# Mutating a nanobody against a Flavobacteriaceae phosphotransfer protein

The target is a putative two-component system histidine-containing phosphotransfer protein from Flavobacteriaceae.

Target sequence: MEQPNLDYINEIAGGDPTFVDKLLDVVKKELPEEIQLYEKNFNDSAFAKAAENVHKLKHKLGILGLSQGYELAIAYEEELRNGKSTLKKKFDSLLDSCNRFISDL

Starting nanobody, numbered sequentially along the chain: QVQLVESGGGLVQAGGSLRLSCAASGFNIRFLEVAWYRQAPGKEREWVAAITPITNRTKYADSVKGRFTISRDNAKNTVYLQMNSLKPEDTAVYYCYVENVLEYWGQGTQVTVSA

The predicted pose of the binder on its target:
Amino acid sequence: MEQPNLDYINEIAGGDPTFVDKLLDVVKKELPEEIQLYEKNFNDSAFAKAAENVHKLKHKLGILGLSQGYELAIAYEEELRNGKSTLKKKFDSLLDSCNRFISDL
Amino acid sequence: QVQLVESGGGLVQAGGSLRLSCAASGFNIRFLEVAWYRQAPGKEREWVAAITPITNRTKYADSVKGRFTISRDNAKNTVYLQMNSLKPEDTAVYYCYVENVLEYWGQGTQVTVSA
Repeated sequence: MEQPNLDYINEIAGGDPTFVDKLLDVVKKELPEEIQLYEKNFNDSAFAKAAENVHKLKHKLGILGLSQGYELAIAYEEELRNGKSTLKKKFDSLLDSCNRFISDL
Repeated sequence: QVQLVESGGGLVQAGGSLRLSCAASGFNIRFLEVAWYRQAPGKEREWVAAITPITNRTKYADSVKGRFTISRDNAKNTVYLQMNSLKPEDTAVYYCYVENVLEYWGQGTQVTVSA
């Protein structure tokens, strides 16, 4: 199925390797921090704040080429704003996949 | 080197139409969410509309729903805001905004709607 990759980052940067590195550096720094914030807010039942965390995380999913994951995150963000979390397991699996991908870079 | 440039603003009578453009340079907007914001004098900047990168889903503020249409042309690396049935309340500087792992704002374009 869909796997994290650098295709979208390369297209966004227009073949500029310095810009690719800049985008990757931001993702490597921010993704673990944003996951930690998301987990804290969800575990505290602060679902509006967790939805804000998911909003930022979806951009990481999108830029890493997870187009289906981006759509899942849109739905999950909306769920959280309405006090539901049926997509949590799928969303967390995508985050874990992205973490593994960026750690191997 | 990354730039968003808005254009198409101007003076128009109430009930009229304008089409705003947001041209991106230095990066490709195809896989990015693009939004329009506006700021009237003495007010906070408010969200107007957005278009998603993958499915091109559009969302609108209630105050512009049915009157404004956001669209994108990936070949021109440009996003548009078609504004119809303009009201004096739509008078503002309109800003293009791209959110990804990096955040970019345009310079803004003035829209003035006369009674």

All structures and outcomes here come from computation, and none has been checked by experiment.

## Step 1: N28V, P53I and L102W

Compared with the starting nanobody, does the N28V, P53I, L102W version have improved predicted binding?

No, predicted binding declines. Originally, N28 in CDR1 makes a backbone hydrogen bond with target I12, P53 in CDR2 rests on target Y70, and L102 in CDR3 lies against target F19, K22 and L23. The variant cannot be placed reliably, so its contacts offer no explanation. The starting design remains the running best.

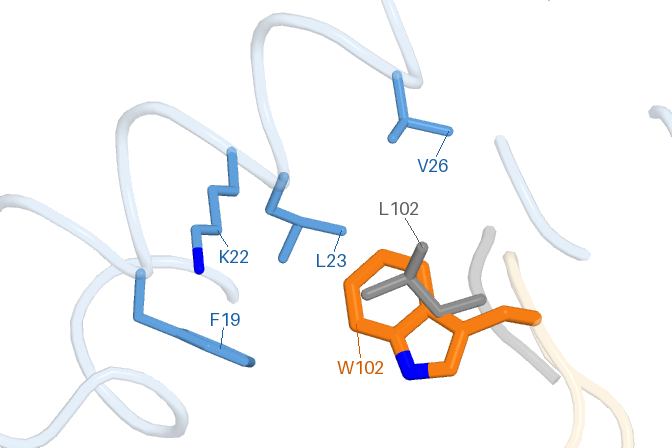
L102W near target F19, K22, L23 and V26, with the old side chain gray, the new one orange and target residues blue. Here and below, any dashes link polar atoms that lie close in one sampled model; a bond that most other predictions lack is treated as absent in the text.

## Step 2: T52D

Does T52D affect how the nanobody is predicted to bind?

It seems to: predicted binding improves. T52, in CDR2, only grazes target Y70 and I74, whereas D52 lies against Y70 and hydrogen-bonds to it. A carboxylate is a good acceptor for a tyrosine hydroxyl, which may explain the gain. Binder E33 also moves its hydrogen bond from target Y70 to H59. T52D is carried forward.

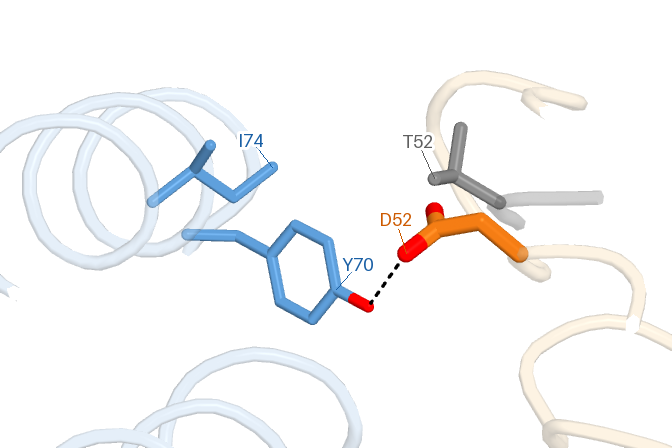
T52D beside target Y70 and I74.

## Step 3: L32T, E33N and R57Y

True or false: the L32T, E33N, R57Y variant is predicted to bind less tightly than the running best.

True, and by a wide margin. In CDR1, L32 normally touches target I12 and E33 bonds to target H59, while R57 in CDR2 just brushes target I74. No dependable pose emerges for the variant. Losing a hydrophobic side chain or a charged hydrogen-bond partner could matter, but the causes cannot be separated. All three mutations are dropped.

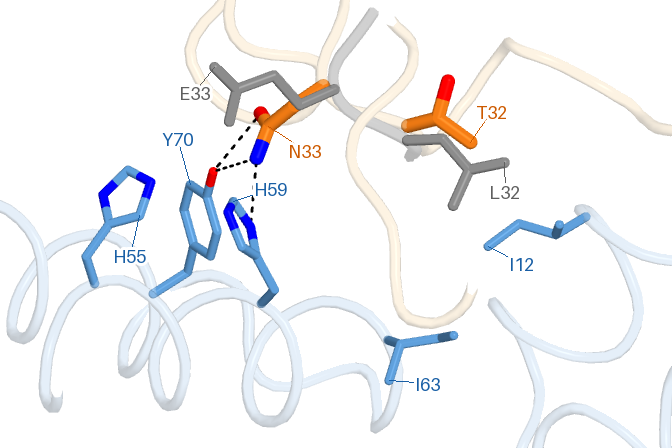
E33N and L32T with target I12, H55, H59, I63 and Y70.

## Step 4: N28R, F31W and N100Y

After N28R, F31W and N100Y, how well is the nanobody expected to bind?

Probably far better than before. R28 keeps the contacts of N28 with target E11 and I12, including the backbone hydrogen bond. In the same loop, F31 touches target Y8 and E11; W31 adds I12 and a hydrogen bond to E11, which its indole NH can donate.

In CDR3, N100 meets only target H59, while Y100 spreads across H55, K56 and H59 and hydrogen-bonds to H55. Both aromatics plausibly help by combining broad contact with a polar bond, though this step cannot divide the credit. All three mutations join the running best.

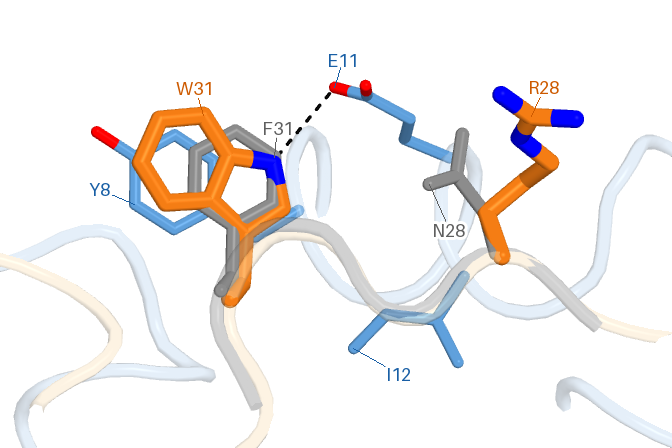
F31W and N28R against target Y8, E11 and I12.

## Step 5: R28S and Y100F

Against the running best, does the R28S, Y100F version show improved predicted binding?

No, predicted binding falls sharply. S28 retains the backbone bond to target I12 but no longer touches E11. F100 leaves target H55, K56 and H59 for the hydrophobic I12, L23 and I63. Either change could be responsible, and neither is kept.

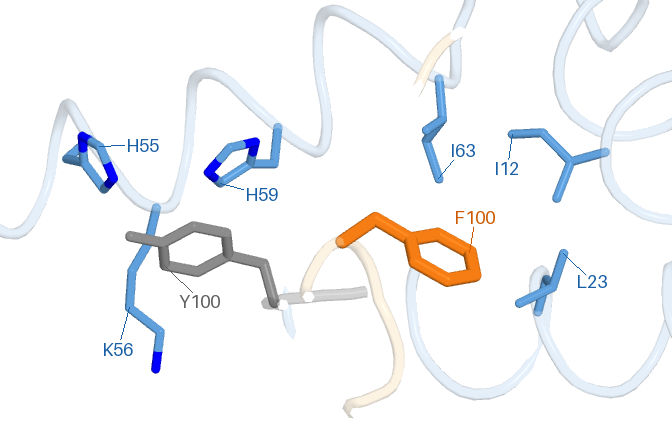
Y100F among target I12, L23, H55, K56, H59 and I63.

## Step 6: Y100F

Does Y100F on its own affect predicted binding?

It seems to: predicted binding weakens greatly. With the hydroxyl gone, so is the hydrogen bond to target H55, and the ring again shifts to target I12, L23 and I63. Binder E33 and V101 also lose their contacts with target H59. The hydroxyl appears to hold the ring on the histidines, and its removal suffices for a large loss even with R28 present. Y100 stays.

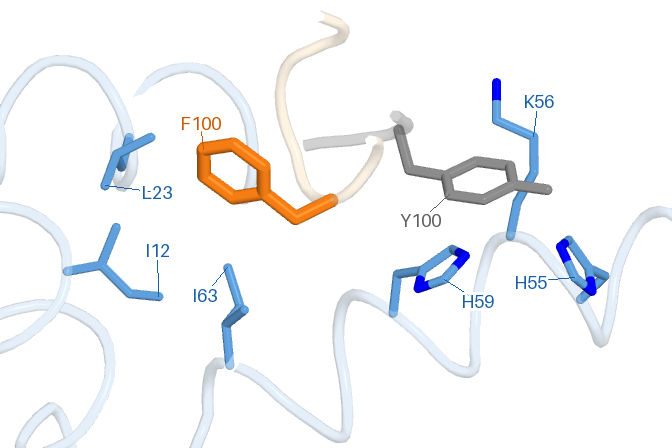
Y100F alone, with target I12, L23, H55, K56, H59 and I63.

## Step 7: Y100Q

True or false: the Y100Q variant is modelled to bind less tightly than the running best.

True, it is modelled to bind much less tightly. Q100 touches and hydrogen-bonds to target H59, but lacks tyrosine's contacts with H55 and K56. Taken with Y100F, this suggests that the site needs the ring and its polar tip together. Y100Q is discarded.

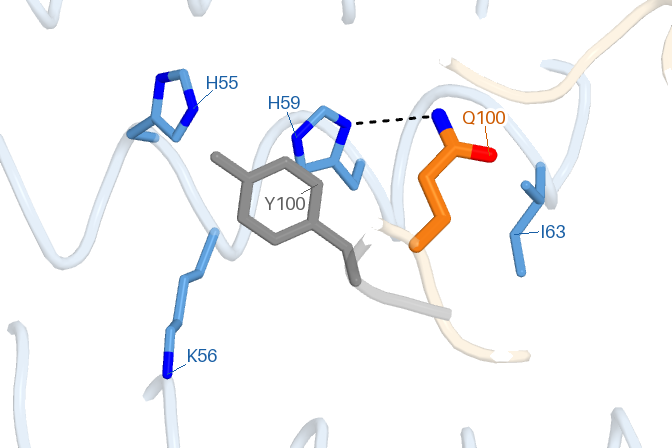
Y100Q near target H55, K56, H59 and I63.

## Step 8: I54S

How well is the nanobody expected to bind after I54S?

Probably less well than before. Both side chains touch target Y70 from CDR2, so the contacts alone do not explain the decline. Small, polar serine presumably covers the aromatic ring less effectively than isoleucine. I54 stays.

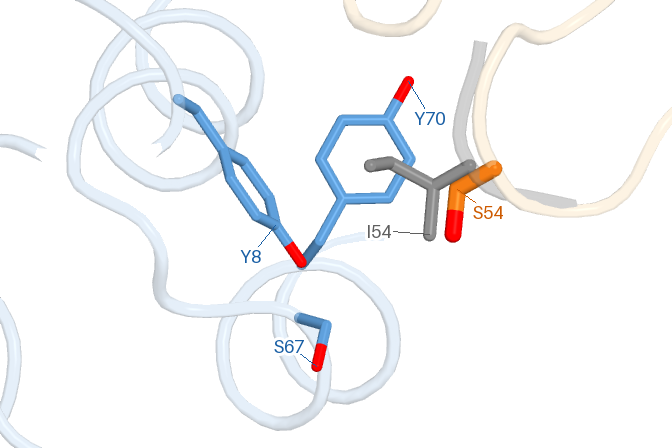
I54S with target Y8, S67 and Y70.

## Step 9: R30K

Does the R30K version improve on the predicted binding of the running best?

No, predicted binding is on a par. R30 in CDR1 forms a salt bridge with target E11, and K30 preserves it while also lying against that residue. The two positive side chains seem interchangeable here, and the running best keeps R30.

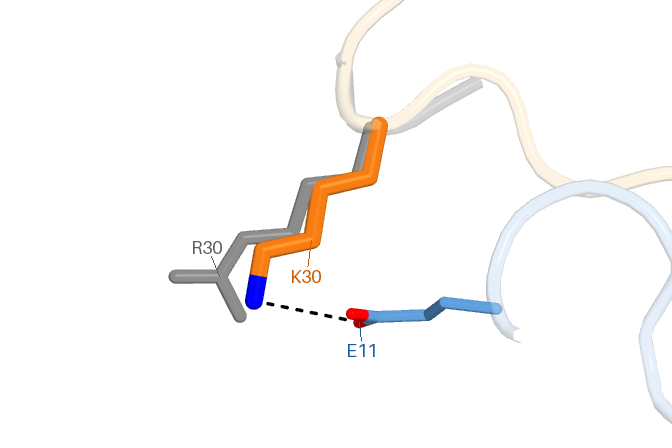
R30K beside target E11.

## Step 10: W31K, E33H and Y100Q

Do W31K, E33H and Y100Q affect how the nanobody is predicted to bind?

They seem to: predicted binding weakens severely. The replaced residues hydrogen-bond to target E11, H59 and H55, respectively, and the variant's position on the target is uncertain. Y100Q is already very costly alone, so little can be learned about the other two mutations. None is kept.

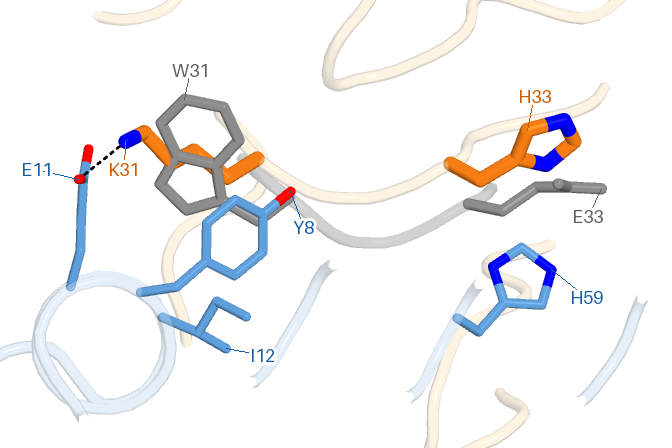
W31K and E33H with target Y8, E11, I12 and H59.

## Step 11: R30L and E99Q

True or false: the R30L, E99Q variant is predicted to bind less tightly than the running best.

False; it is predicted to bind more tightly. L30 gives up the salt bridge with target E11 and simply rests against it. Position 99, in CDR3, has no stable target contact before or after. Elsewhere, binder L102 gains target L23, and binder E33 trades its hydrogen bond to target H59 for plain contact.

These changes do not clearly explain the improvement or say which mutation causes it, but the salt bridge appears dispensable. Both mutations are carried forward.

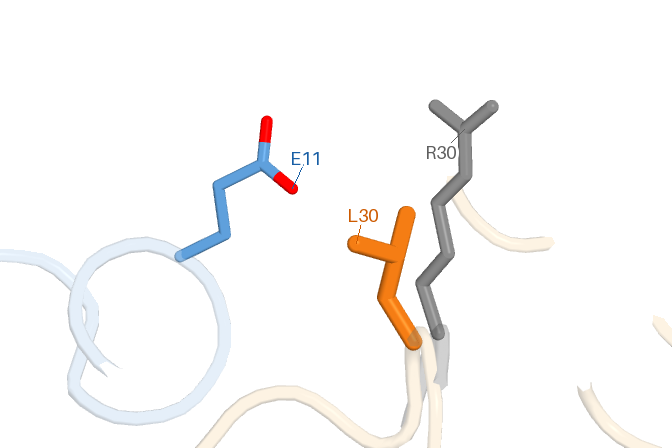
R30L beside target E11.

## Step 12: L30Y, W31L and Y104M

With L30Y, W31L and Y104M, how well is the nanobody expected to bind?

Probably much less well than before. Y30 loses contact with target E11. L31 touches target Y8, E11 and I12 and makes a backbone hydrogen bond to Y8, but lacks tryptophan's bond to E11. In CDR3, M104 loses the faint contact of Y104 with target F19 and K22. A looser hold on E11 is one possible cause. The running best is unchanged.

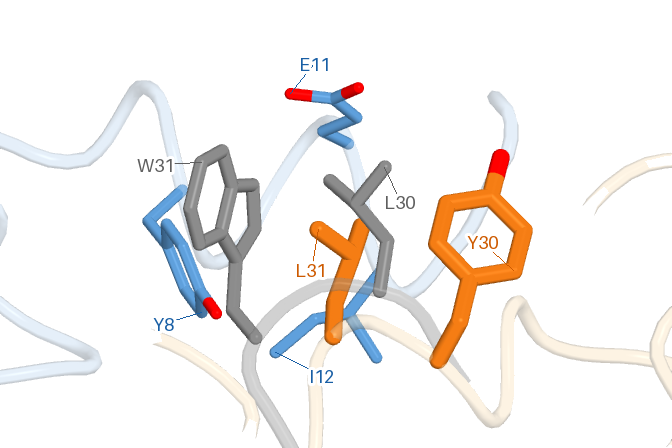
W31L and L30Y near target Y8, E11 and I12.

## Step 13: L102R

Relative to the running best, does the L102R version have improved predicted binding?

No, predicted binding drops steeply. L102 sits against the hydrophobic target residues F19 and L23, and with arginine there is no trustworthy pose. A charged side chain is probably ill suited to this oily patch, especially a positive one near target K22. L102 stays.

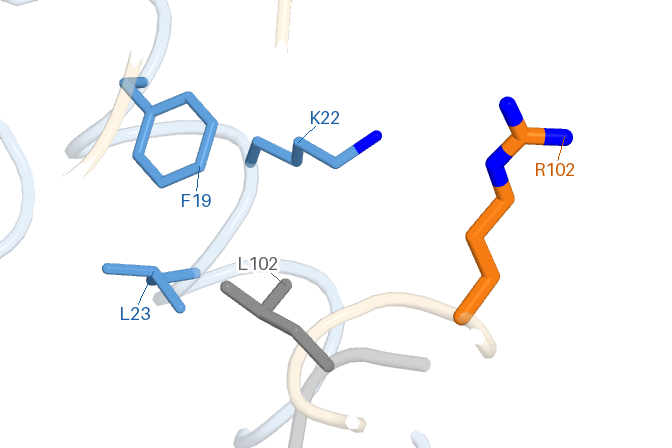
L102R, laid onto the earlier design's pose, with target F19, K22 and L23.

## Step 14: G26F, F27P and L102I

Do G26F, F27P and L102I change predicted binding?

They seem to: predicted binding weakens greatly. In CDR1, G26 only skims target F19, while F26 reaches target A13 and G14. P27 keeps the contact of F27 with F19 and adds A13. I102 keeps target F19 and L23 and adds K22.

Despite these additions, binder L30 loses target E11, and binder W31 loses its hydrogen bond to it. Removing a glycine and inserting a proline may distort CDR1, though no mutation is isolated. All three are dropped.

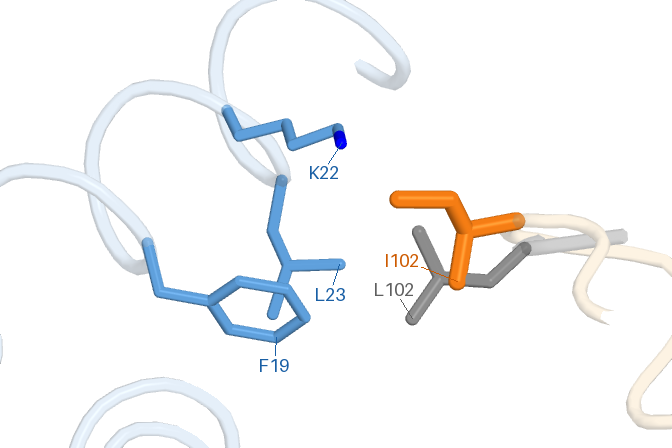
L102I against target F19, K22 and L23.

## Step 15: R28Q, L30F and W31R

True or false: the R28Q, L30F, W31R variant is computed to bind less tightly than the running best.

True, its computed binding is weaker. Q28 keeps the backbone bond to target I12 but loses E11, while F30 touches Y8 as well as E11. R31 contacts and hydrogen-bonds to target Y8, giving up tryptophan's hold on E11 and I12. The loop's gains at Y8 apparently fail to offset these losses. The running best stands.

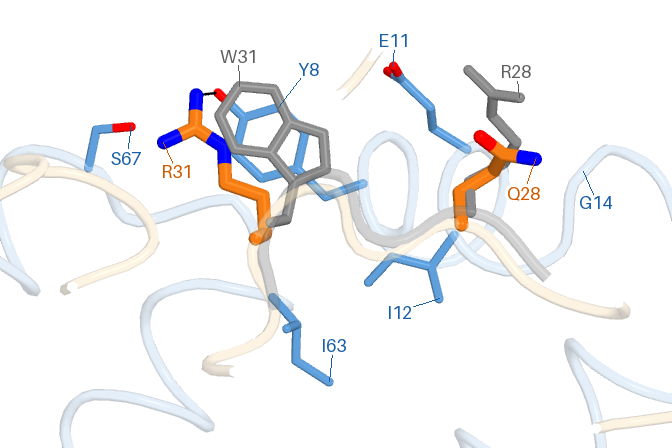
W31R and R28Q with target Y8, E11, I12, G14, I63 and S67.

## Step 16: R28F and Y100A

After R28F and Y100A, how well is the nanobody expected to bind?

Probably far less well than before. F28 still touches target E11 but loses I12 and the backbone bond. A100 is too short to span target H55, K56 and H59, and merely grazes I63. This fits the earlier losses at position 100, although R28F may contribute. Neither mutation is kept.

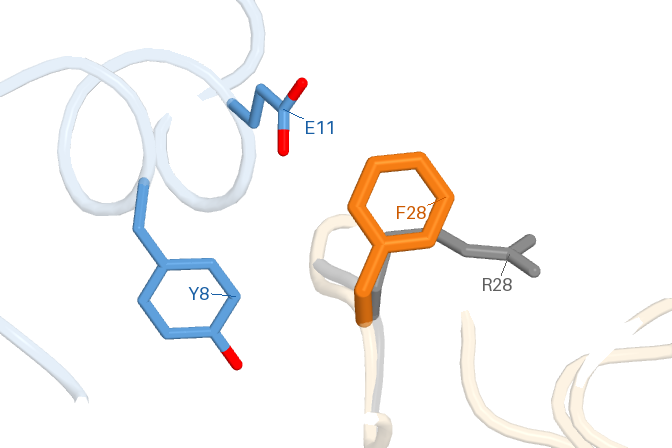
R28F near target Y8 and E11, with the old binder laid onto the new pose.

## Step 17: T55R and Y100E

Is predicted binding better for the T55R, Y100E version than for the running best?

No, it is much worse. In CDR2, T55 lightly touches target Y70, E71 and I74; R55 forms a salt bridge with E71, as does binder R57. E100, like glutamine, bonds to target H59 but misses H55 and K56. The new salt bridges seemingly cannot make up for the tyrosine, and T55R is not tested alone. Both mutations are discarded.

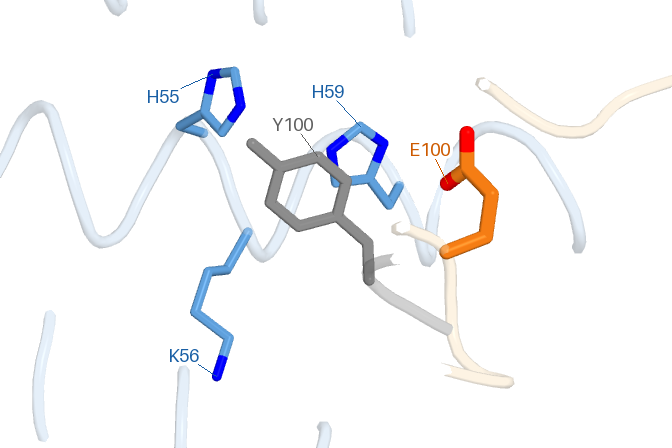
Y100E beside target H55, K56 and H59.

## Step 18: L32F

Does L32F affect how the nanobody is predicted to bind?

It seems to: predicted binding weakens substantially. F32 touches target I12 just as L32 does, and no contact is lost, so the contacts leave the result unexplained. The larger, rigid ring may fit poorly at this point in CDR1. L32 stays.

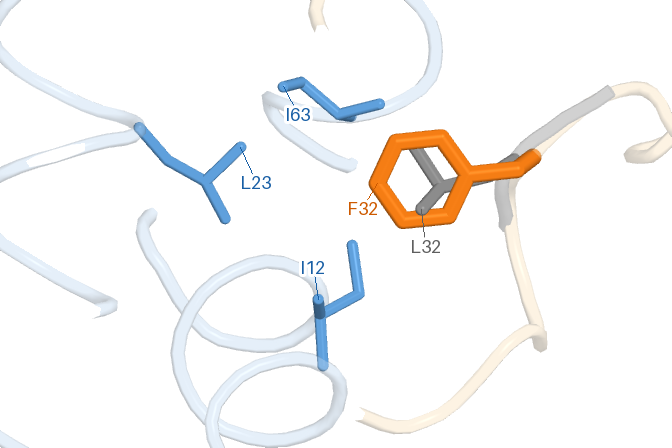
L32F near target I12, L23 and I63.

## Step 19: R28S, W31F and Y100G

True or false: the R28S, W31F, Y100G variant is predicted to bind less tightly than the running best.

True, far less tightly in the model. S28 keeps the backbone bond to target I12 but loses E11. F31 covers target Y8, E11 and I12 without hydrogen-bonding to E11, and G100 scarcely reaches target H59. Losing the tyrosine is a likely cause, perhaps compounded by the CDR1 mutations. None is kept.

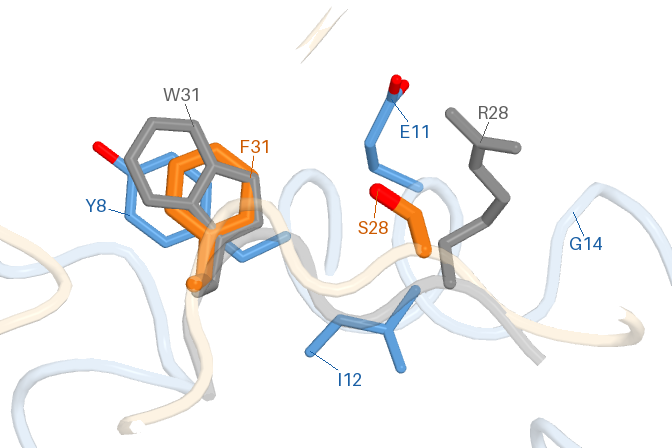
W31F and R28S with target Y8, E11, I12 and G14.

## The final design

The best design overall comes from step 11 and carries N28R, R30L, F31W, T52D, E99Q and N100Y. It is predicted to bind far better than the starting nanobody, with a confidently modelled interface.

Final sequence: QVQLVESGGGLVQAGGSLRLSCAASGFRILWLEVAWYRQAPGKEREWVAAIDPITNRTKYADSVKGRFTISRDNAKNTVYLQMNSLKPEDTAVYYCYVQYVLEYWGQGTQVTVSA

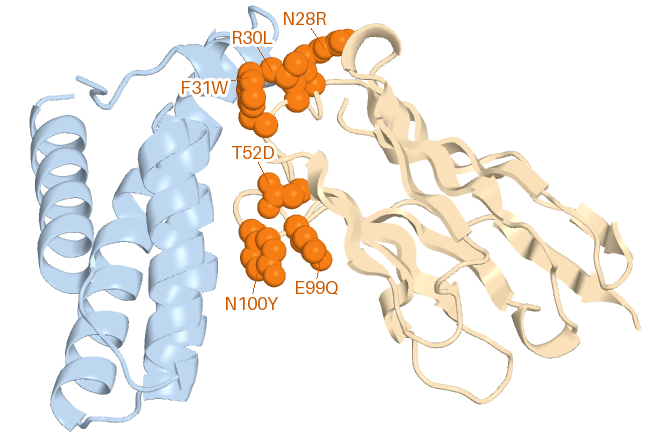
The final complex, with the target pale blue, the nanobody pale orange and the side chains that differ from the start shown as orange spheres.

## What this target wants from a binder

The predictions most clearly favor tyrosine at binder position 100, lying across target H55, K56 and H59 and hydrogen-bonding to H55. Neither phenylalanine nor glutamine substitutes for it. Nearby, they favor leucine at 102 on target F19 and L23, while binder V101 meets target H59 and I63, and binder V2 and F27 also cover F19.

At target Y8, E11 and I12, the favored CDR1 has R28 with its backbone bond to I12, W31 with its hydrogen bond to E11, and leucine at 32. The evidence for R28 and W31 comes only from combined mutations, and position 30 needs no positive charge. At target Y70, the predictions favor a hydrogen-bond acceptor, aspartate, at binder position 52 and the hydrophobic isoleucine at 54.

They disfavor replacing Y100, putting arginine at 102, enlarging L32 to phenylalanine and shrinking I54 to serine. New contacts elsewhere do not rescue predicted binding in any variant that loses Y100.